A Nanobody on a Helical Face of a Bacterial HEPN Domain-Containing Protein

The surface covered here is mostly helical. One helical stretch of the target offers acids, a basic residue and greasy side chains; another runs alongside it with a mix of acidic, polar and aromatic groups; a short loop lies at the edge. The target is a HEPN domain-containing protein from bacteria, and the sequence shown may be only one domain of it. The binder is a nanobody, a single antibody domain that makes contact largely through three loops, CDR1, CDR2 and CDR3. The structures are computed, and so is every verdict on whether a substitution strengthens, weakens or preserves binding; nothing was measured. Residues are numbered sequentially along each chain.

Target sequence: MRAEAERWFRFAEEDLRVAALVFEEQIYTQTCFHAQQAVEKILKGLLVYQERLPPKTHALLYLWEQLSPNPLSDFKEEISLLNLFYAPTRYPDALPGSLPDGYPSKDIAEKALQWATAIYQRAQEYIKRSAIE
Starting binder sequence: QVQLVESGGGLVQAGGSLRLSCVVSGSISGYYNVGWYRQAPGKQRELVAAITSTGLTNYVDSVKGRFTISKDNAKKTVYLQMNSLKPEDTADYFCNLTILGRELTSVWGQGTQVTVSS

In the starting model, Y31 in the binder's CDR1 rests against F23, E110 and L113 of the target and hydrogen-bonds to E110. From CDR2, T52 and T54 also bond to E110. From CDR3, L100 and L104 cover the greasy patch around A20, L113 and L16, while T98 and S106 bond to Q121. Each variant below is compared with the parent, the best design up to that point.

Would the T54N variant outcompete the parent for the target? Plausibly not; the two are predicted to be evenly matched. Position 54 is in the binder's CDR2. Threonine there touches the target's E110 and hydrogen-bonds to it, and asparagine does both as well. Both side chains are polar and similar in size, which probably explains the tie. The parent stays as it was.

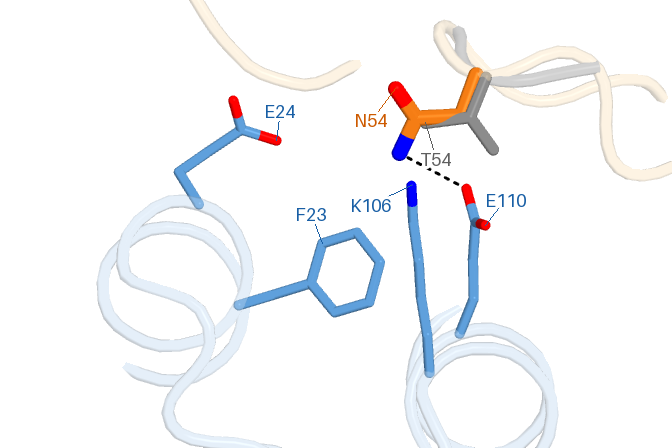
Close-up of T54N with target residues F23, E24, K106 and E110; the old side chain is gray, the new one orange and the target's residues blue. The close-ups each come from a single predicted structure, whose polar contacts are dashed; only those that persist from model to model count as bonds in the text.

Evaluate how Y31L affects this binder compared with the parent. It probably underperforms the parent, by a wide margin. In CDR1, Y31 lies against the target's F23, E110 and L113 and hydrogen-bonds to E110. With leucine, the prediction gives no placement it can trust, so there are no new contacts to read. Leucine is greasy but has no hydroxyl, so it cannot replace the bond to E110, a likely part of the loss. The parent is kept.

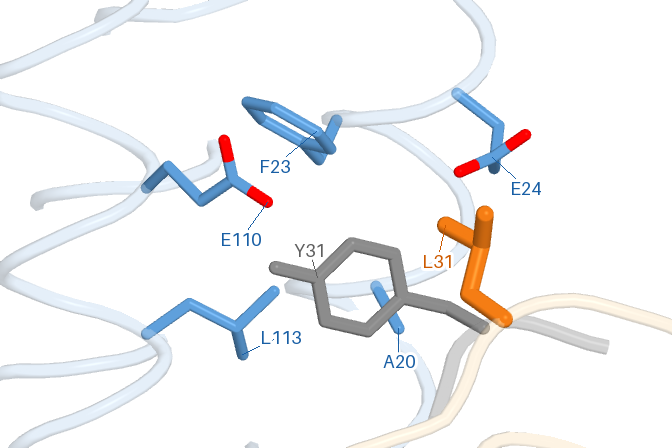
Close-up of Y31L, with the variant laid onto the earlier design's pose, and target residues A20, F23, E24, E110 and L113.

Does E103T make this binder a weaker binder of the target? No, binding is predicted to be about unchanged. E103 sits in CDR3 and only grazes the target's R17, and threonine does the same. Nearby, the binder's L104 loses its contact with R17. Glutamate could in principle attract the positively charged arginine, but a residue so lightly engaged probably has little to lose. The parent does not change.

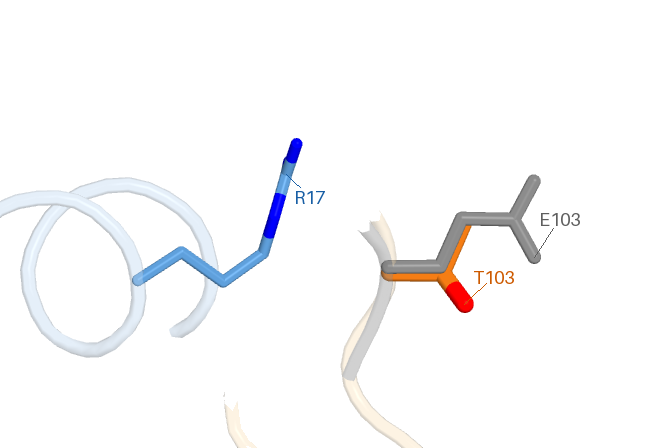
Close-up of E103T with target residue R17.

Which direction does binding move with Y31K/A50G/R102E? Downward, and steeply, by the prediction. In the parent, Y31 has its contacts with F23, E110 and L113, A50 in CDR2 lightly brushes the target's Q114, and R102 in CDR3 bonds to R17 through its own backbone. None of the three replacements has a reliably placed contact. Lysine's positive charge might seem suited to E110, but it gives up the aromatic ring. Since the three changes came together, the fall cannot be assigned to any one. The parent remains.

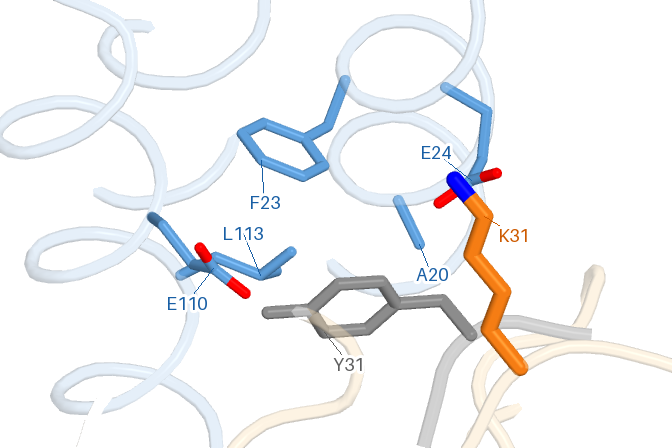
Close-up of Y31K, with the variant laid onto the earlier design's pose, and target residues A20, F23, E24, E110 and L113.

Does N33V/T54N/S106N cost us anything in binding to the target? No, it is predicted to gain binding. In CDR1, N33 hydrogen-bonds to the target's Q114; V33 gives that up and rests against T117 instead. N54 keeps the contact and bond to E110, and in CDR3 N106 keeps the bond to Q121 that S106 made. L104 loses its contact with R17. T54N alone made no clear difference, so the gain more likely involves the other two substitutions or the combination, but nothing separates them. This variant becomes the parent.

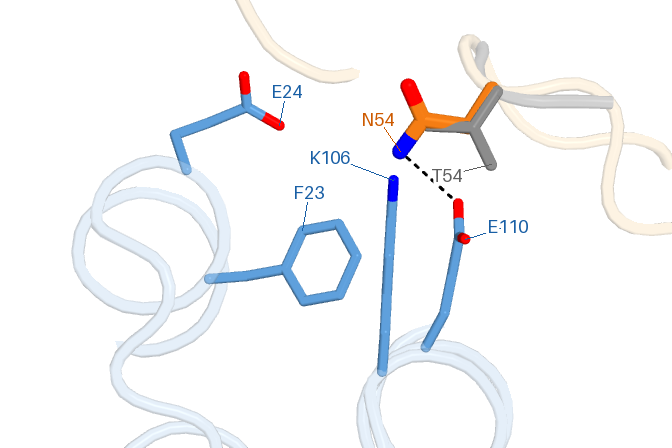
Close-up of T54N with target residues F23, E24, K106 and E110.

Is binding lost with T52S? No, the prediction is that it's gained. T52, in CDR2, touches the target's E110 and Q114 and hydrogen-bonds to E110. Serine keeps the bond but loses the close contact. Elsewhere, the binder's framework residue Y37 now touches Q121 and hydrogen-bonds both to it and to the backbone of A118, while N106 loses its bond to Q121. Perhaps the smaller serine, which still carries a hydroxyl, lets the binder settle a little differently. The variant is carried forward as the new parent.

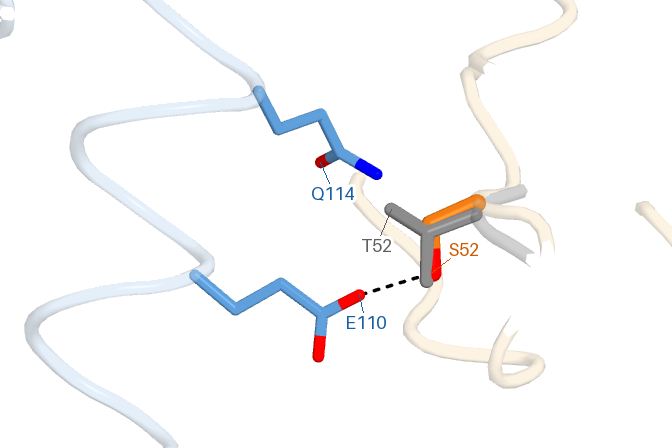
Close-up of T52S with target residues E110 and Q114.

Would the N58D variant outcompete the parent for the target? Yes, plausibly it would. N58, late in CDR2, only skims the target's Q114 and W115. D58 hydrogen-bonds to W115, though it also brings a negative charge near the target's E78. V33 gains a backbone bond to Q121, and the binder's R45 is no longer close to the similarly charged R129, while L56 loses its backbone bond to Q114. The new bond to W115 may outweigh the repulsion from E78, but the balance is an inference. D58 stays, and this variant is the new parent.

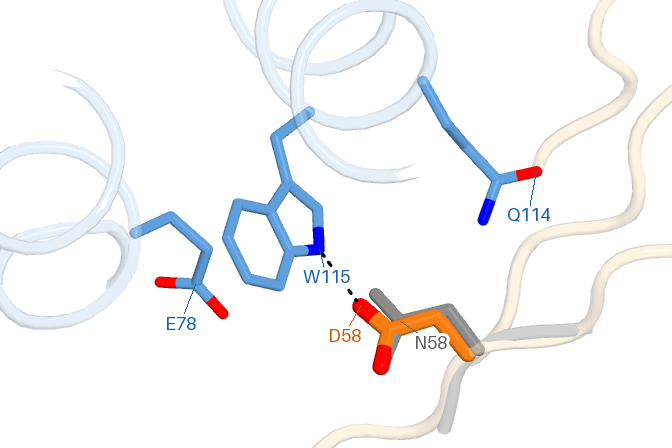
Close-up of N58D with target residues E78, Q114 and W115.

Evaluate how N54D/L56I/N96G affects this binder compared with the parent. It probably underperforms the parent, and badly. In CDR2, N54 touches and bonds to the target's E110, and L56 lies against E110 and K111. In CDR3, N96 touches and bonds to Q121. The variant has no dependable placement. Aspartate beside E110 would set two negative charges against each other, and glycine has no side chain to reach Q121, but the three effects cannot be separated. The parent is kept.

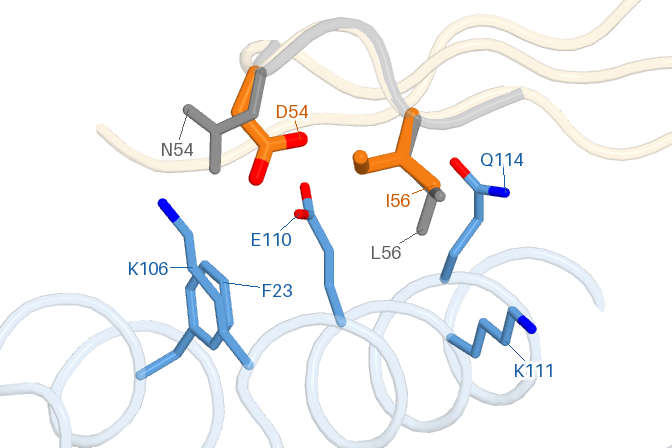
Close-up of N54D and L56I, with the variant laid onto the earlier design's pose, and target residues F23, K106, E110, K111 and Q114.

Does G35L make this binder a weaker binder of the target? Yes, much weaker, according to the prediction. G35, in CDR1, makes only slight contact with the target's Q121, and once it is leucine the interface can no longer be modelled with confidence. So small a contact does not explain so large a drop. Leucine is far bulkier than glycine, and there may simply be no room for it. The parent stands.

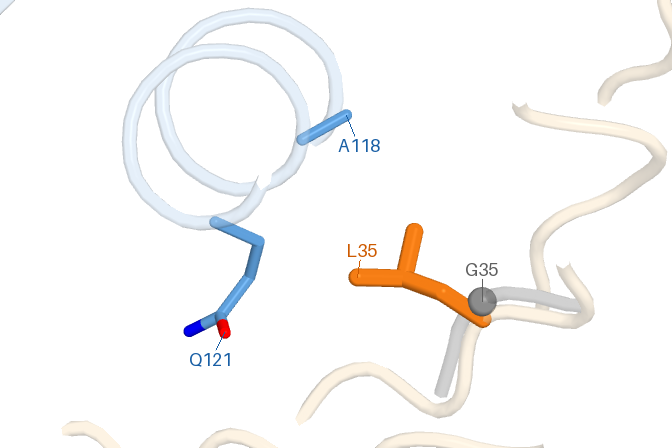
Close-up of G35L with target residues A118 and Q121.

Which direction does binding move with T98Y? Downward, by a large predicted step. T98, in CDR3, sits among the target's T117, Y120 and Q121 and hydrogen-bonds to Q121. Tyrosine also has a hydroxyl, but no trustworthy contacts are predicted for it. Its much greater size is the likelier problem at so enclosed a spot. The parent is unchanged.

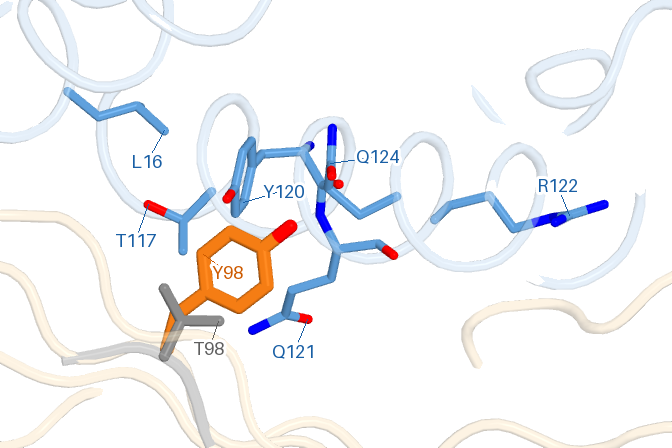
Close-up of T98Y, with the variant laid onto the earlier design's pose, and target residues L16, T117, Y120, Q121, R122 and Q124.

Does L100F cost us anything in binding to the target? Yes, a great deal of binding is predicted to be lost. L100, in CDR3, nestles against the target's L16 and A20. Phenylalanine is greasy too, yet the model cannot place it reliably. Since the greasy character is kept, the larger, rigid ring is the more likely cause. The parent carries on.

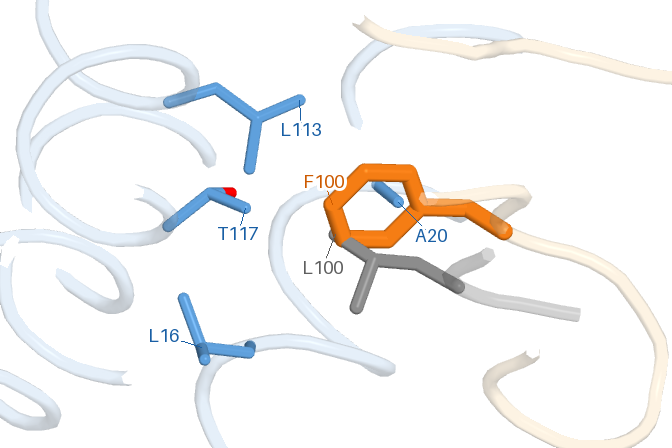
Close-up of L100F with target residues L16, A20, L113 and T117.

Is binding lost with Y31W/S52Y/N96T? Yes, binding is predicted to decline sharply. Y31 touches the target's A20, F23, E110 and L113 and bonds to E110. S52 bonds to E110, and to Q114 through its backbone; N96 touches and bonds to Q121. None of the replacements has a dependable contact. Tryptophan keeps an aromatic ring but not the hydroxyl, and tyrosine is far larger than serine. Either could hurt, and the variant does not show which does. The parent is retained.

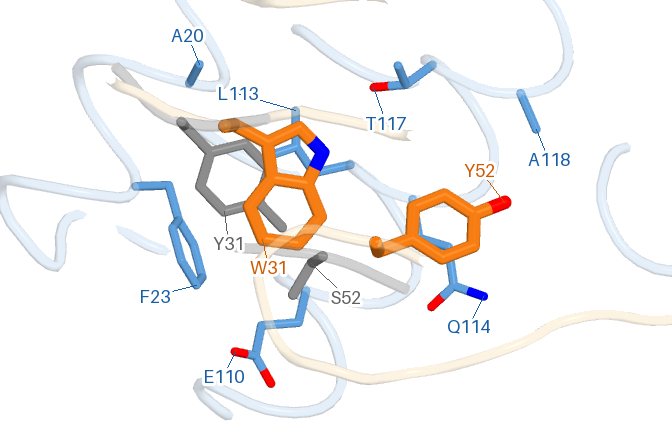
Close-up of Y31W and S52Y with target residues A20, F23, E110, L113, Q114, T117 and A118.

Would the Y31L variant outcompete the parent for the target, now that the parent has changed? No, plausibly it would lose by a wide margin. This time the contacts can be read. L31 still touches the target's A20 and F23 and now meets E24, but its contact with L113 and its contact and bond with E110 are gone. L100 trades L16 for L113, L104 picks up L16, and G101 loses its backbone bond to R17. Greasy contact alone probably does not make up for the missing hydroxyl. Y31 stays.

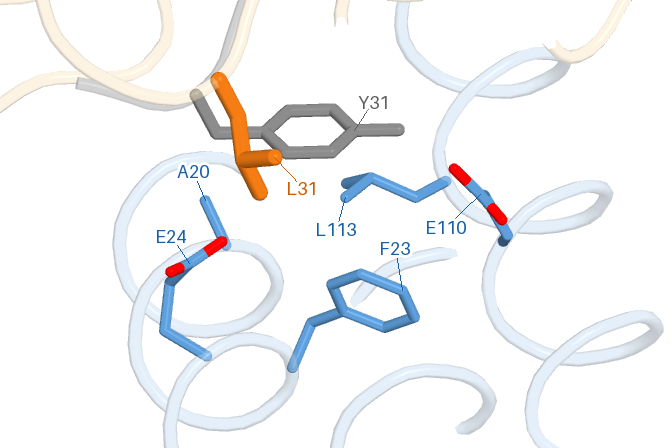
Close-up of Y31L with target residues A20, F23, E24, E110 and L113.

Evaluate how N54S affects this binder compared with the parent. It probably underperforms the parent, again by a lot. S54 still hydrogen-bonds to the target's E110 but no longer rests against it. Further off, V33 loses its backbone bond to Q121 and Y37 loses its bonds to Q121 and the backbone of A118, while N106 regains one to Q121. Serine is smaller than either asparagine or threonine, both of which keep that contact, so lost reach is a reasonable guess. It hardly accounts for the full drop. The parent keeps N54.

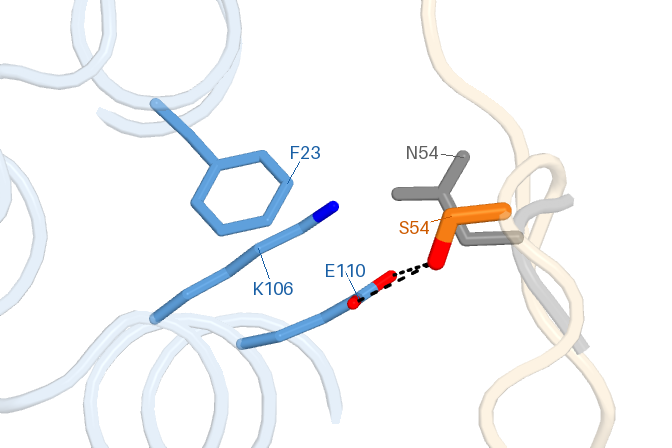
Close-up of N54S with target residues F23, K106 and E110.

Does N54Y/D58F/E103H make this binder a weaker binder of the target? Yes, far weaker, the prediction says. N54 touches and bonds to the target's E110, D58 bonds to W115 while sitting near E78, and E103 grazes R17. After the changes, no confident arrangement emerges. Phenylalanine cannot hydrogen-bond to W115 through its side chain, and tyrosine is much bulkier than asparagine, but the blame stays shared. The parent is not replaced.

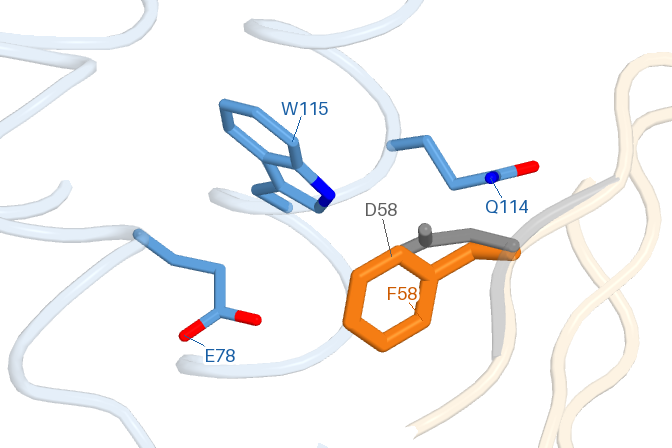
Close-up of D58F, with the variant laid onto the earlier design's pose, and target residues E78, Q114 and W115.

Which direction does binding move with T98G? Downward, and far, by the prediction. T98 touches the target's T117, Y120 and Q121 and hydrogen-bonds to Q121. Glycine has no side chain to do either, and no reliable interface is predicted. Tyrosine was probably too large here; glycine is probably too small. The parent holds.

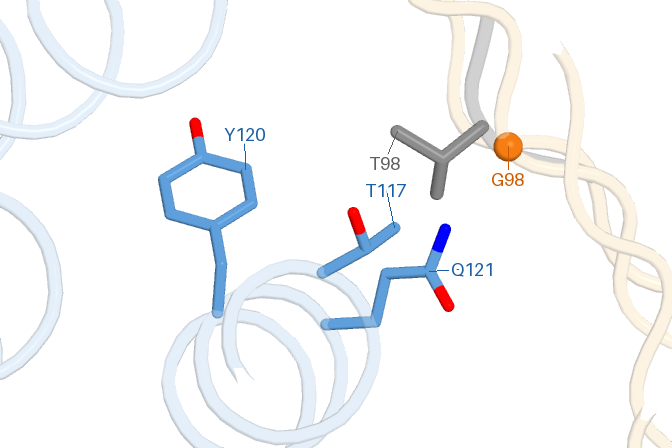
Close-up of T98G with target residues T117, Y120 and Q121.

The best design is therefore the parent that took on N58D. It differs from the start by N33V, T52S, T54N, N58D and S106N, and is predicted to bind far better than the start, with a confidently modelled interface. Its framework contributes too: R45 forms a salt bridge with the target's E125, and L47 rests against F75 in the loop.

Final binder sequence: QVQLVESGGGLVQAGGSLRLSCVVSGSISGYYVVGWYRQAPGKQRELVAAISSNGLTDYVDSVKGRFTISKDNAKKTVYLQMNSLKPEDTADYFCNLTILGRELTNVWGQGTQVTVSS

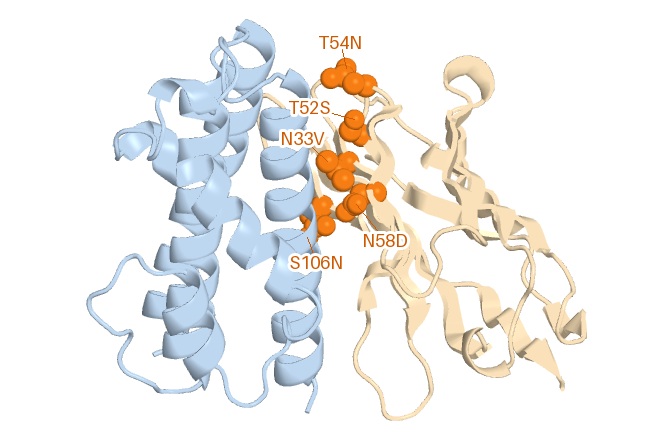
The whole final complex, with the target in pale blue, the binder in pale orange and the side chains that differ from the start as orange spheres.

What does this target want from a binder? The predictions favor tyrosine at 31, where an aromatic ring meets F23 and L113 and a hydroxyl serves E110. Leucine alone fails there in two different parents; lysine and tryptophan fail only in company. Around E110 they also favor small or medium polar side chains: serine over threonine at 52, and asparagine or threonine at 54, which were level in the starting design. Serine at 54 does badly in the later parent. Aspartate and tyrosine at 54 were tried only within combinations, so their own effects are unknown.

At 58, aspartate is favored over asparagine, probably for its bond to W115 and in spite of E78 nearby. In CDR3, threonine at 98 suits the space by T117, Y120 and Q121, where both a larger and a smaller residue fail, and leucine at 100 fits L16 and A20 where phenylalanine does not. Asparagine at 96 bonds to Q121, but its replacements were never tested alone. Valine at 33 and asparagine at 106 arrived together in a better variant, so their separate worth is open. Position 103 tolerated threonine in the starting design and looks like a poor place to seek gains.

What to avoid, on these predictions, is added bulk at 35, 98 or 100, and the loss of Y31's hydroxyl. An extra negative charge facing E110 is a sensible worry, though no variant isolates it.